Interviewer: The target is a GrpB family protein from Bacillales: MYDPNWVELREYTPSWVEEFNKEKMVICDALGYTALNIHHVGSTSIPCLASKPIIDIIVGIQDINKFKVEDINKLESVDYVFRGNAGVPGRLFFRKGLPRAKFHLSVATLEGAYWNKQIIFRDYLRTHPNDAKEYQDLKVKLAHQYVNDRATYTNLKDPLIKSILEKAYLWRPPLSEK

The starting design is a 66-residue minibinder: QKYSDDDLLEMKKMFLKIAKQYGKYEFDDDDGVIDFILDFLETYDDLDFEDFDYDLHDYFEDDFFF

Folding the sequences together gives this model.
Amino acid sequence: MYDPNWVELREYTPSWVEEFNKEKMVICDALGYTALNIHHVGSTSIPCLASKPIIDIIVGIQDINKFKVEDINKLESVDYVFRGNAGVPGRLFFRKGLPRAKFHLSVATLEGAYWNKQIIFRDYLRTHPNDAKEYQDLKVKLAHQYVNDRATYTNLKDPLIKSILEKAYLWRPPLSEK
Amino acid sequence: QKYSDDDLLEMKKMFLKIAKQYGKYEFDDDDGVIDFILDFLETYDDLDFEDFDYDLHDYFEDDFFF
Repeated sequence: MYDPNWVELREYTPSWVEEFNKEKMVICDALGYTALNIHHVGSTSIPCLASKPIIDIIVGIQDINKFKVEDINKLESVDYVFRGNAGVPGRLFFRKGLPRAKFHLSVATLEGAYWNKQIIFRDYLRTHPNDAKEYQDLKVKLAHQYVNDRATYTNLKDPLIKSILEKAYLWRPPLSEK
Repeated sequence: QKYSDDDLLEMKKMFLKIAKQYGKYEFDDDDGVIDFILDFLETYDDLDFEDFDYDLHDYFEDDFFF
């Protein structure tokens, strides 16, 4: 029986890249030319990083304010469920899979603030193994301490995530955003 | 009517419980919460109650800033 409060952390597996690549093709076929770029993001996109087994995907489009109902319908035709911005301005959020999502899909303006944040977080951790190890060690510790308290697990990660983002922006400052 | 009043009350209780766990919401009134839940549910054709709290955890988990 699935328990939404249960913290599930899996060791990194290269199969996550294969799952992303297959789903990328599904999204490309559904959205056509609207999808300007598609990236694997989040913890499953960072080699050797333990993660919840949810594949995070970001799609870049020309202007998020012009993403049409027809485009939403195209994603829904391939089993995504639309969740608005899910409390994060500047993106549209979709999930796929039941009861536990297999894919989280964000749609954002290409090279906009949300897109840049997701890309820089991934790229920083891919190239800074000491920071990636610190993040993994924290996740493993918190998953043991809060195995049935997903909210506390998530909240206690936030300060380190913010610290990593600050370092990432100093490492590669964005030139402009739109 | 897709959801009974009792179902909506249980969903409201679950929403407020989960939001408080994440420490990310201050709620001004119950009518605003119900309106949000109804909008949230209209993006599902076949929502199971078991999926509602998982979906809320995904919603609050990823970033809840306002």

Where do they meet?

Designer: Mainly along the binder's third helix, whose acidic residues face the target's K52, R83, R95 and R150. All structures and outcomes here are computed, with no experimental check. Each mutant is compared with the baseline, the best design so far, and substitutions always refer to the binder.

Interviewer: Take Y54N+H57W+Y59Q. Y54 lies against target Y2, P4, R95, P99 and R100, H57 against P4 and R150, and Y59 against A86.

Designer: Predicted binding is reduced, with no reliable placement of the binder. Losing two tyrosine rings may cost packing, but the three effects cannot be separated.

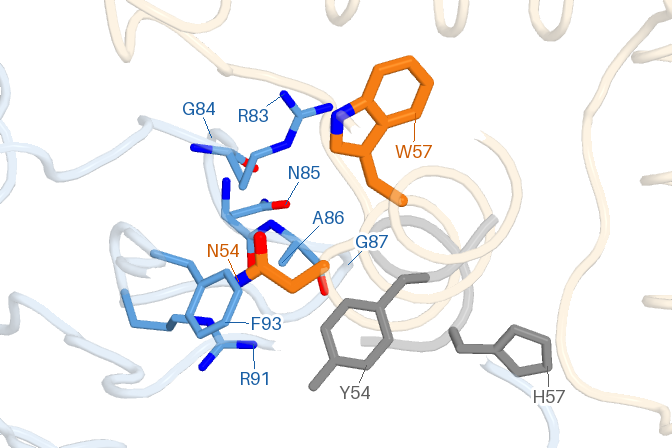
Y54N and H57W overlaid on the earlier pose near target R83, A86 and R91, with old side chains gray, new ones orange and target residues blue. Only one of the repeated predictions is pictured each time, with dashes for its possible hydrogen bonds; the description keeps to bonds found in a majority of the models.

Interviewer: What about G23Q+D51I+H57T? Loop residue G23 has no lasting contact, D51 touches target L98 and P99, and H57 also changes.

Designer: It comes out behind in the prediction. The pose is uncertain, so contacts offer no explanation.

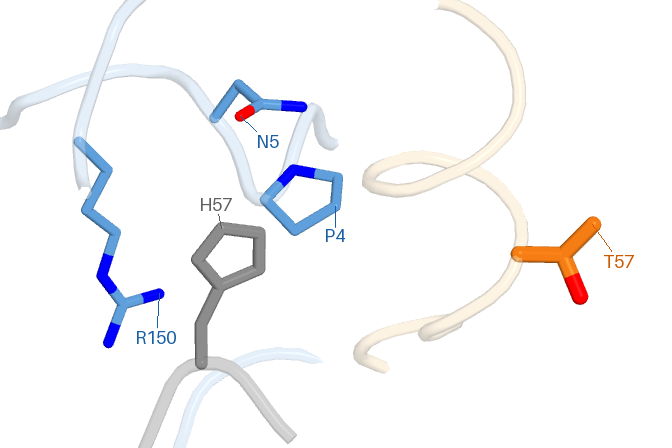
H57T overlaid on the earlier pose near target P4, N5 and R150.

Interviewer: And E61N+D63L? E61 forms salt bridges with target K52 and R150 and hydrogen-bonds to T154, while D63 touches V88.

Designer: Predicted affinity falls, and no clear pose emerges. Neutral asparagine cannot form those salt bridges, a plausible cost.

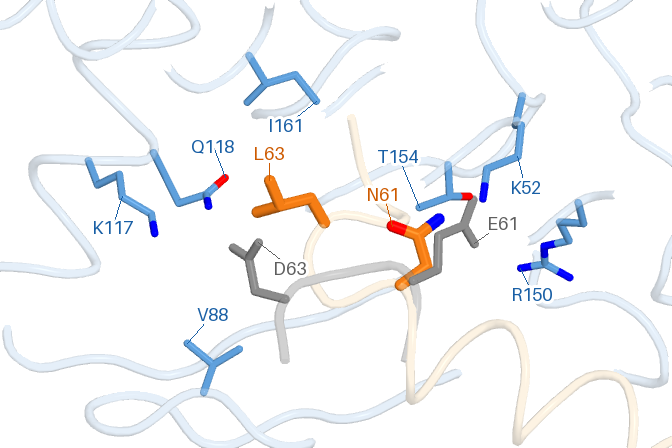
E61N and D63L overlaid on the earlier pose near target K52, V88 and R150.

Interviewer: D51V+H57D+Y59F changes third-helix residues touching the target's P99, P4 and A86, respectively.

Designer: This is predicted to weaken binding. Without a dependable pose, the cause stays open.

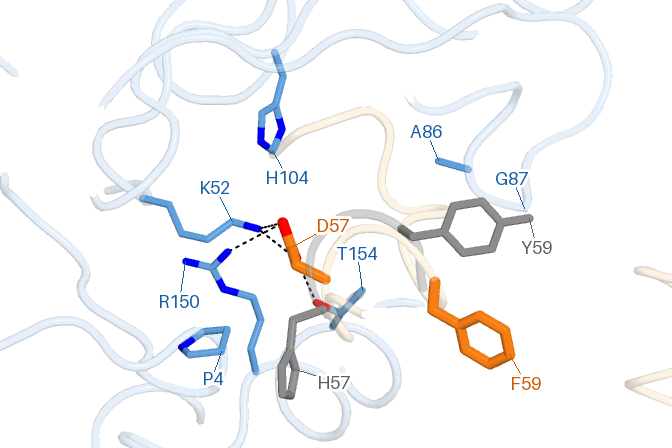
H57D and Y59F near target P4, A86 and R150.

Interviewer: How about Y44L+Y59F+D62R? Loop residue Y44 rests on target V81 and R83, Y59 on A86, and D62 has no stable partner.

Designer: The modelled interface deteriorates and the placement is unclear. An added arginine may suit this basic surface poorly.

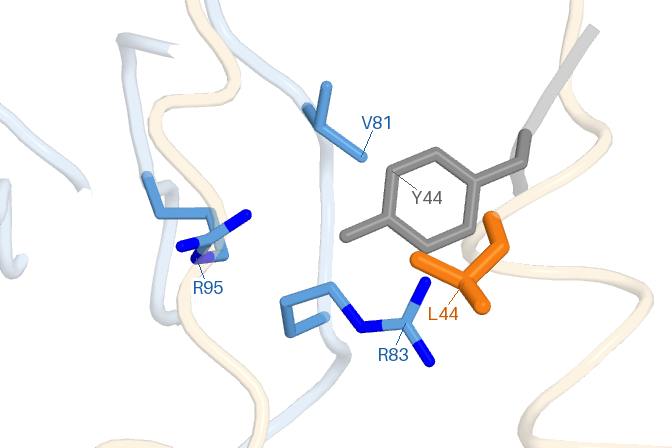
Y44L overlaid on the earlier pose near target V81, R83 and R95.

Interviewer: Q21Y alters a first-helix residue that grazes target N5, A151 and N155.

Designer: Predicted binding is reduced, with no settled pose. Such light contacts don't explain why.

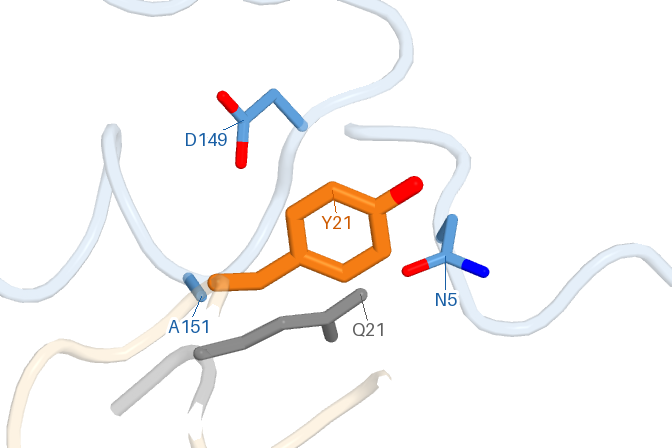
Q21Y near target N5, D149 and A151.

Interviewer: What does D55W do? D55 forms salt bridges with target R83 and R95.

Designer: It is predicted to weaken binding, leaving the pose unresolved. Tryptophan can stack on arginine, but this pair probably prefers a negative charge.

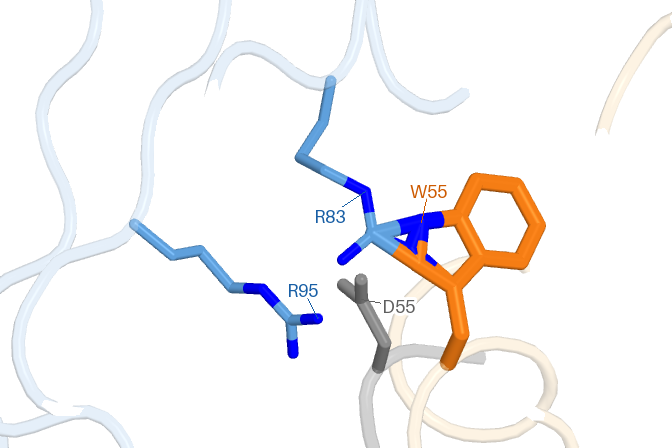
D55W near target R83 and R95.

Interviewer: And D62S, at a third-helix position without a consistent contact?

Designer: Predicted affinity rises, making this the baseline. S62 hydrogen-bonds to target R91, including a backbone bond, and sits against F93. A small, neutral hydroxyl probably fits beside that ring better than a carboxylate. Binder F64 also gains contact with target T154 and D158.

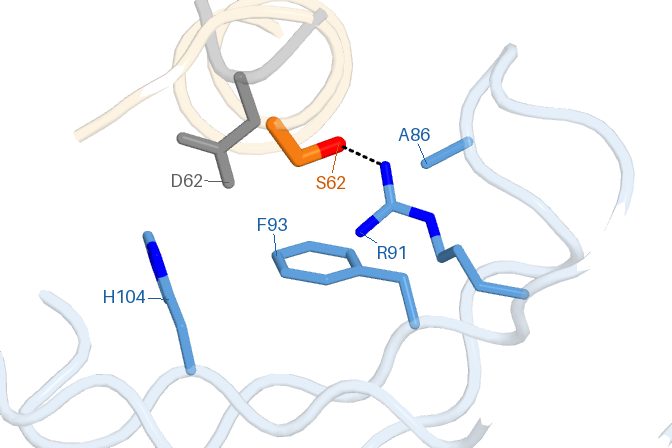
D62S near target A86, R91, F93 and H104.

Interviewer: Consider Q21Y+E50K+D53G+Y59F. Q21 now has a backbone hydrogen bond with target N155, E50 brushes M1 and P4, D53 touches P4, and Y59 meets R83 and A86.

Designer: Predicted affinity falls sharply, and no pose is trustworthy. Q21Y has already fared poorly alone, and glycine may loosen the third helix.

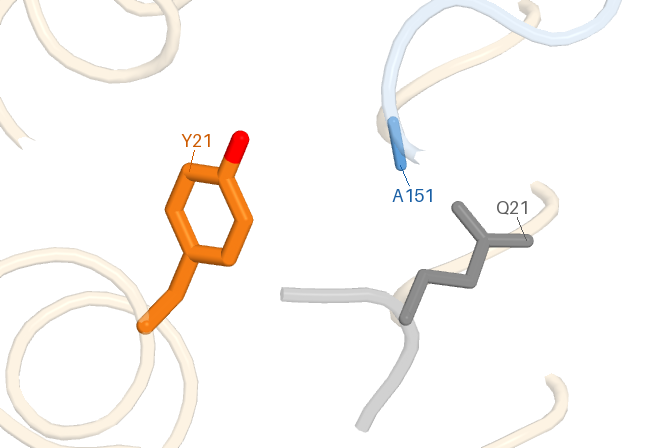
Q21Y overlaid on the earlier pose near target A151.

Interviewer: What about T43K+Y54V+D55W+S62W? T43 skims target E76, V81 and R83, Y54 covers P4 and P99 and hydrogen-bonds to R100, D55 pairs with R83 and R95, and S62 with R91.

Designer: It comes out far behind in the prediction, without a credible placement. Several polar anchors go at once, and lysine may repel target R83.

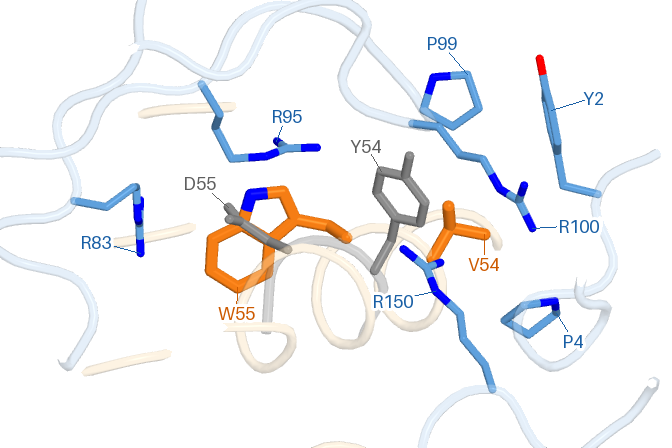
Y54V and D55W near target P4, R83, R95 and R100.

Interviewer: Y54F+H57F+E61W+D63Q replaces residues that hydrogen-bond to target R100, hydrogen-bond to N5, bridge K52 and R150, and touch V88, respectively.

Designer: Predicted binding is greatly reduced and the pose is uncertain. The new rings probably cannot replace the lost hydrogen bonds and charge.

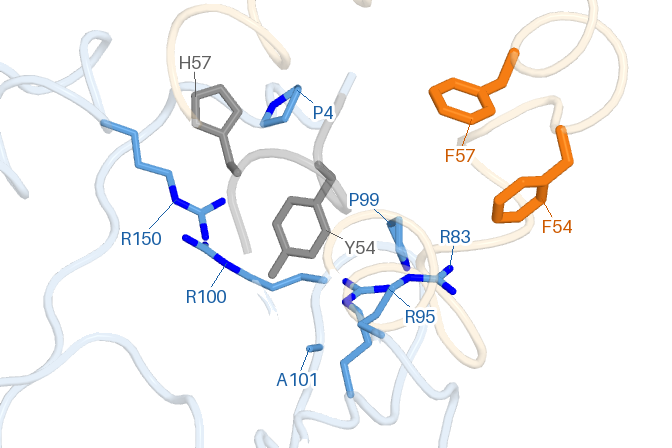
Y54F and H57F overlaid on the earlier pose near target P4, R100 and R150.

Interviewer: And Q21L+F40Q? Q21 has its bond with target N155, while second-helix F40 leans on R83 and shares a backbone hydrogen bond with it.

Designer: The modelled interface deteriorates badly, with no firm pose. Backbone bonds can survive substitution, so the contacts give no clear reason.

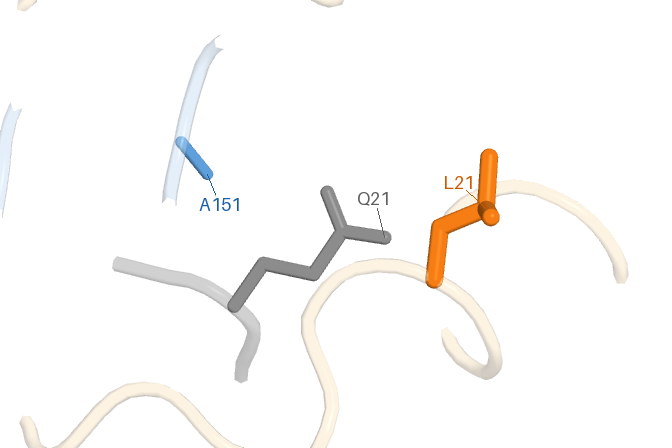
Q21L overlaid on the earlier pose near target A151.

Interviewer: E50D+D53E shortens one acid and lengthens another. E50 lightly touches target M1 and P4, and D53 rests on P4.

Designer: It comes out far ahead in the prediction and becomes the baseline. D50 forms a salt bridge with target R100, while E53 stays on P4. That bridge may help, but the substitutions arrive together and other contacts shift: binder T43 gains target F82, while binder F40 loses R83.

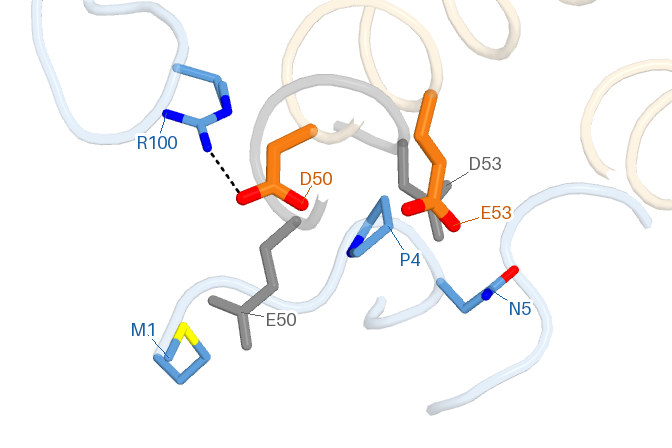
E50D and D53E near target M1, P4, N5 and R100.

Interviewer: Take F40V+D55E+H57N+D63A. F40 now lacks a steady partner, D55 bridges target R83 and R95, H57 lies on R150, and D63 grazes D158.

Designer: Predicted binding is improved, and all four carry forward. V40 contacts target R83, E55 keeps both salt bridges, N57 adds a hydrogen bond to N5, and A63 makes only glancing contact. Keeping the charge while adding a polar bond may be what helps.

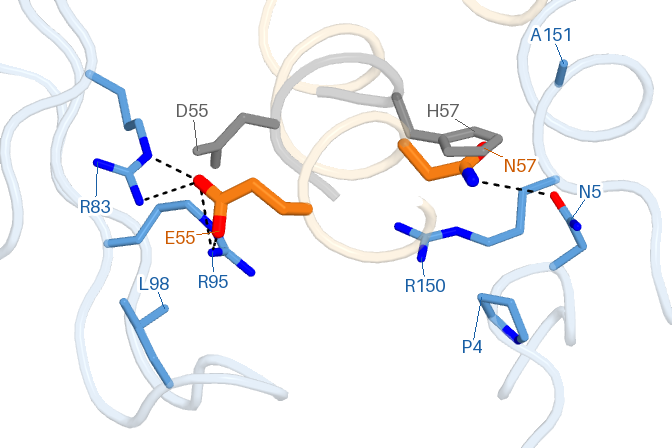
D55E and H57N near target N5, R83, R95 and R150.

Interviewer: How about E53K+Y59F+E61M? E53 touches target P4 and hydrogen-bonds to N5, Y59 meets R83 and A86, and E61 bridges K52 and R150.

Designer: Predicted affinity falls steeply. K53 keeps only target P4, and F59 only A86. M61 still touches K52 and R150 but cannot pair with their charges. Trading two acids for a lysine and a methionine probably suits this positive surface poorly.

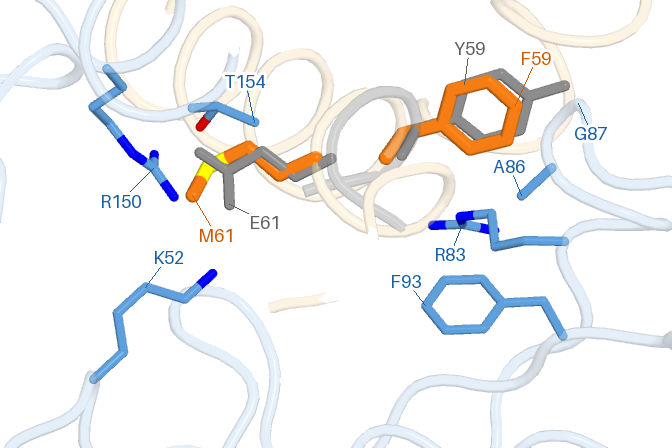
E61M and Y59F near target K52, R83, A86 and R150.

Interviewer: And V40S+D58W+F65L? V40 touches target R83, and D58 bridges R95 and R150 and hydrogen-bonds to H104. F65, in the tail, covers K117, Q118, F121, I161 and L165.

Designer: This is predicted to weaken binding considerably. S40 only skims the target, and L65 moves to target Y114 and K117. W58 touches K52, I54, R95, H104 and R150 but loses the salt bridges and hydrogen bond, suggesting that bulk cannot replace charge here.

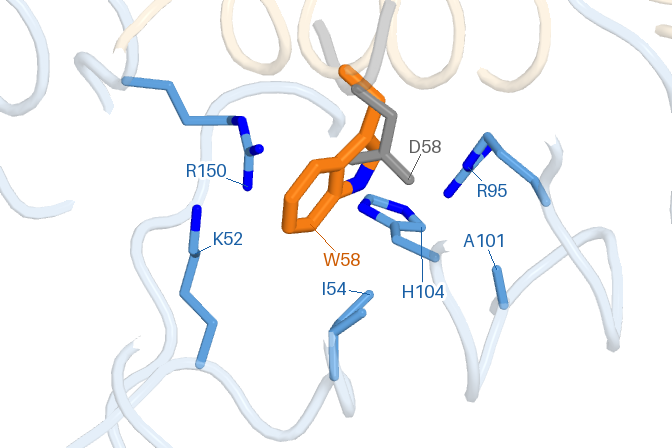
D58W near target K52, R95, H104 and R150.

Interviewer: Y22E changes a first-helix ring lying on target A151 and T154.

Designer: The modelled interface deteriorates markedly. E22 keeps A151 but loses T154, and forms no salt bridge. This spot probably wants a broad packing surface more than another acid.

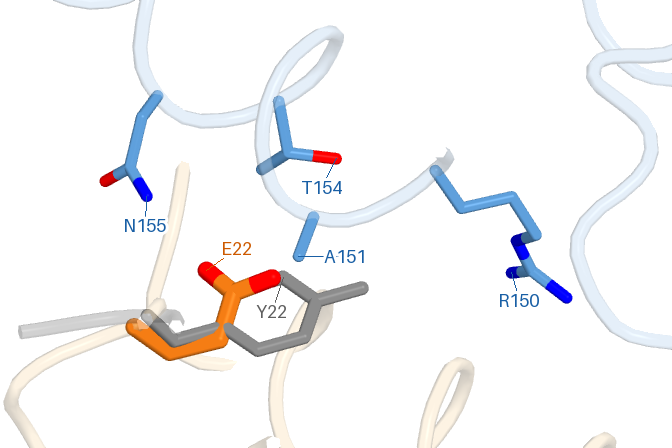
Y22E near target R150, A151, T154 and N155.

Interviewer: What about A19S+T43D+F65N? A19 has no regular contact, T43 touches target V81 and hydrogen-bonds to R83, and F65 covers the patch around F121.

Designer: The modelled interface improves, and the baseline takes all three. S19 still has no partner, while D43 forms a salt bridge with target R83. N65 only brushes the patch, but neighboring binder F66 occupies it, which may offset the lost ring. Binder E26 also gains target A86 and G87. No single substitution can take the credit.

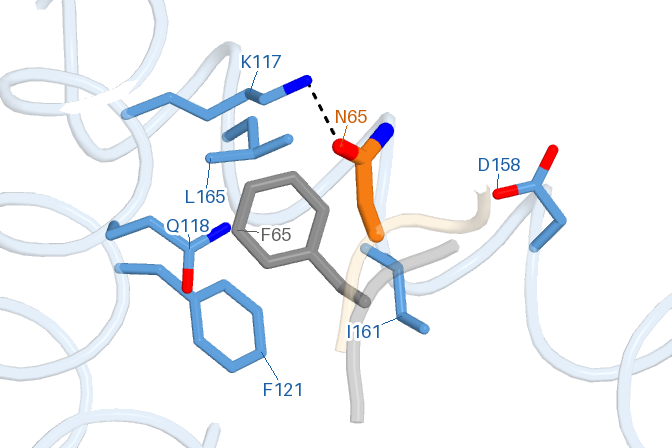
F65N near target K117, F121, I161 and L165.

Interviewer: Which design is best overall?

Designer: That one, combining A19S+F40V+T43D+E50D+D53E+D55E+H57N+D62S+D63A+F65N. It has a confidently modelled interface and is far ahead of the start in the prediction: QKYSDDDLLEMKKMFLKISKQYGKYEFDDDDGVIDFILDVLEDYDDLDFDDFEYELNDYFESAFNF

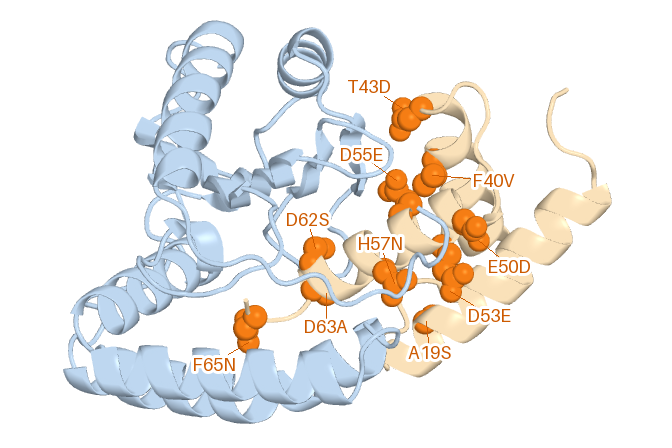
The final complex, with the target pale blue, the binder pale orange and side chains that differ from the start as orange spheres.

Interviewer: So what does this target want from a binder?

Designer: The predictions favor acids at binder positions 43, 55, 58 and 61, facing the target's K52, R83, R95 and R150. They favor a small hydroxyl at 62 beside target R91 and F93, and polar groups at 53 and 57 near target N5. Rings supply the packing: binder Y22 on target A151 and T154, Y54 by P4 and R100, Y59 by R83 and A86, and a tail phenylalanine on F121, I161 and L165.

They disfavor replacing the central acids with bulky neutral residues, adding positive charge, and putting tyrosine at 21 or glutamate at 22. The evidence is cleanest at 21, 22, 55 and 62, where substitutions appear alone; the rest is inferred from combinations.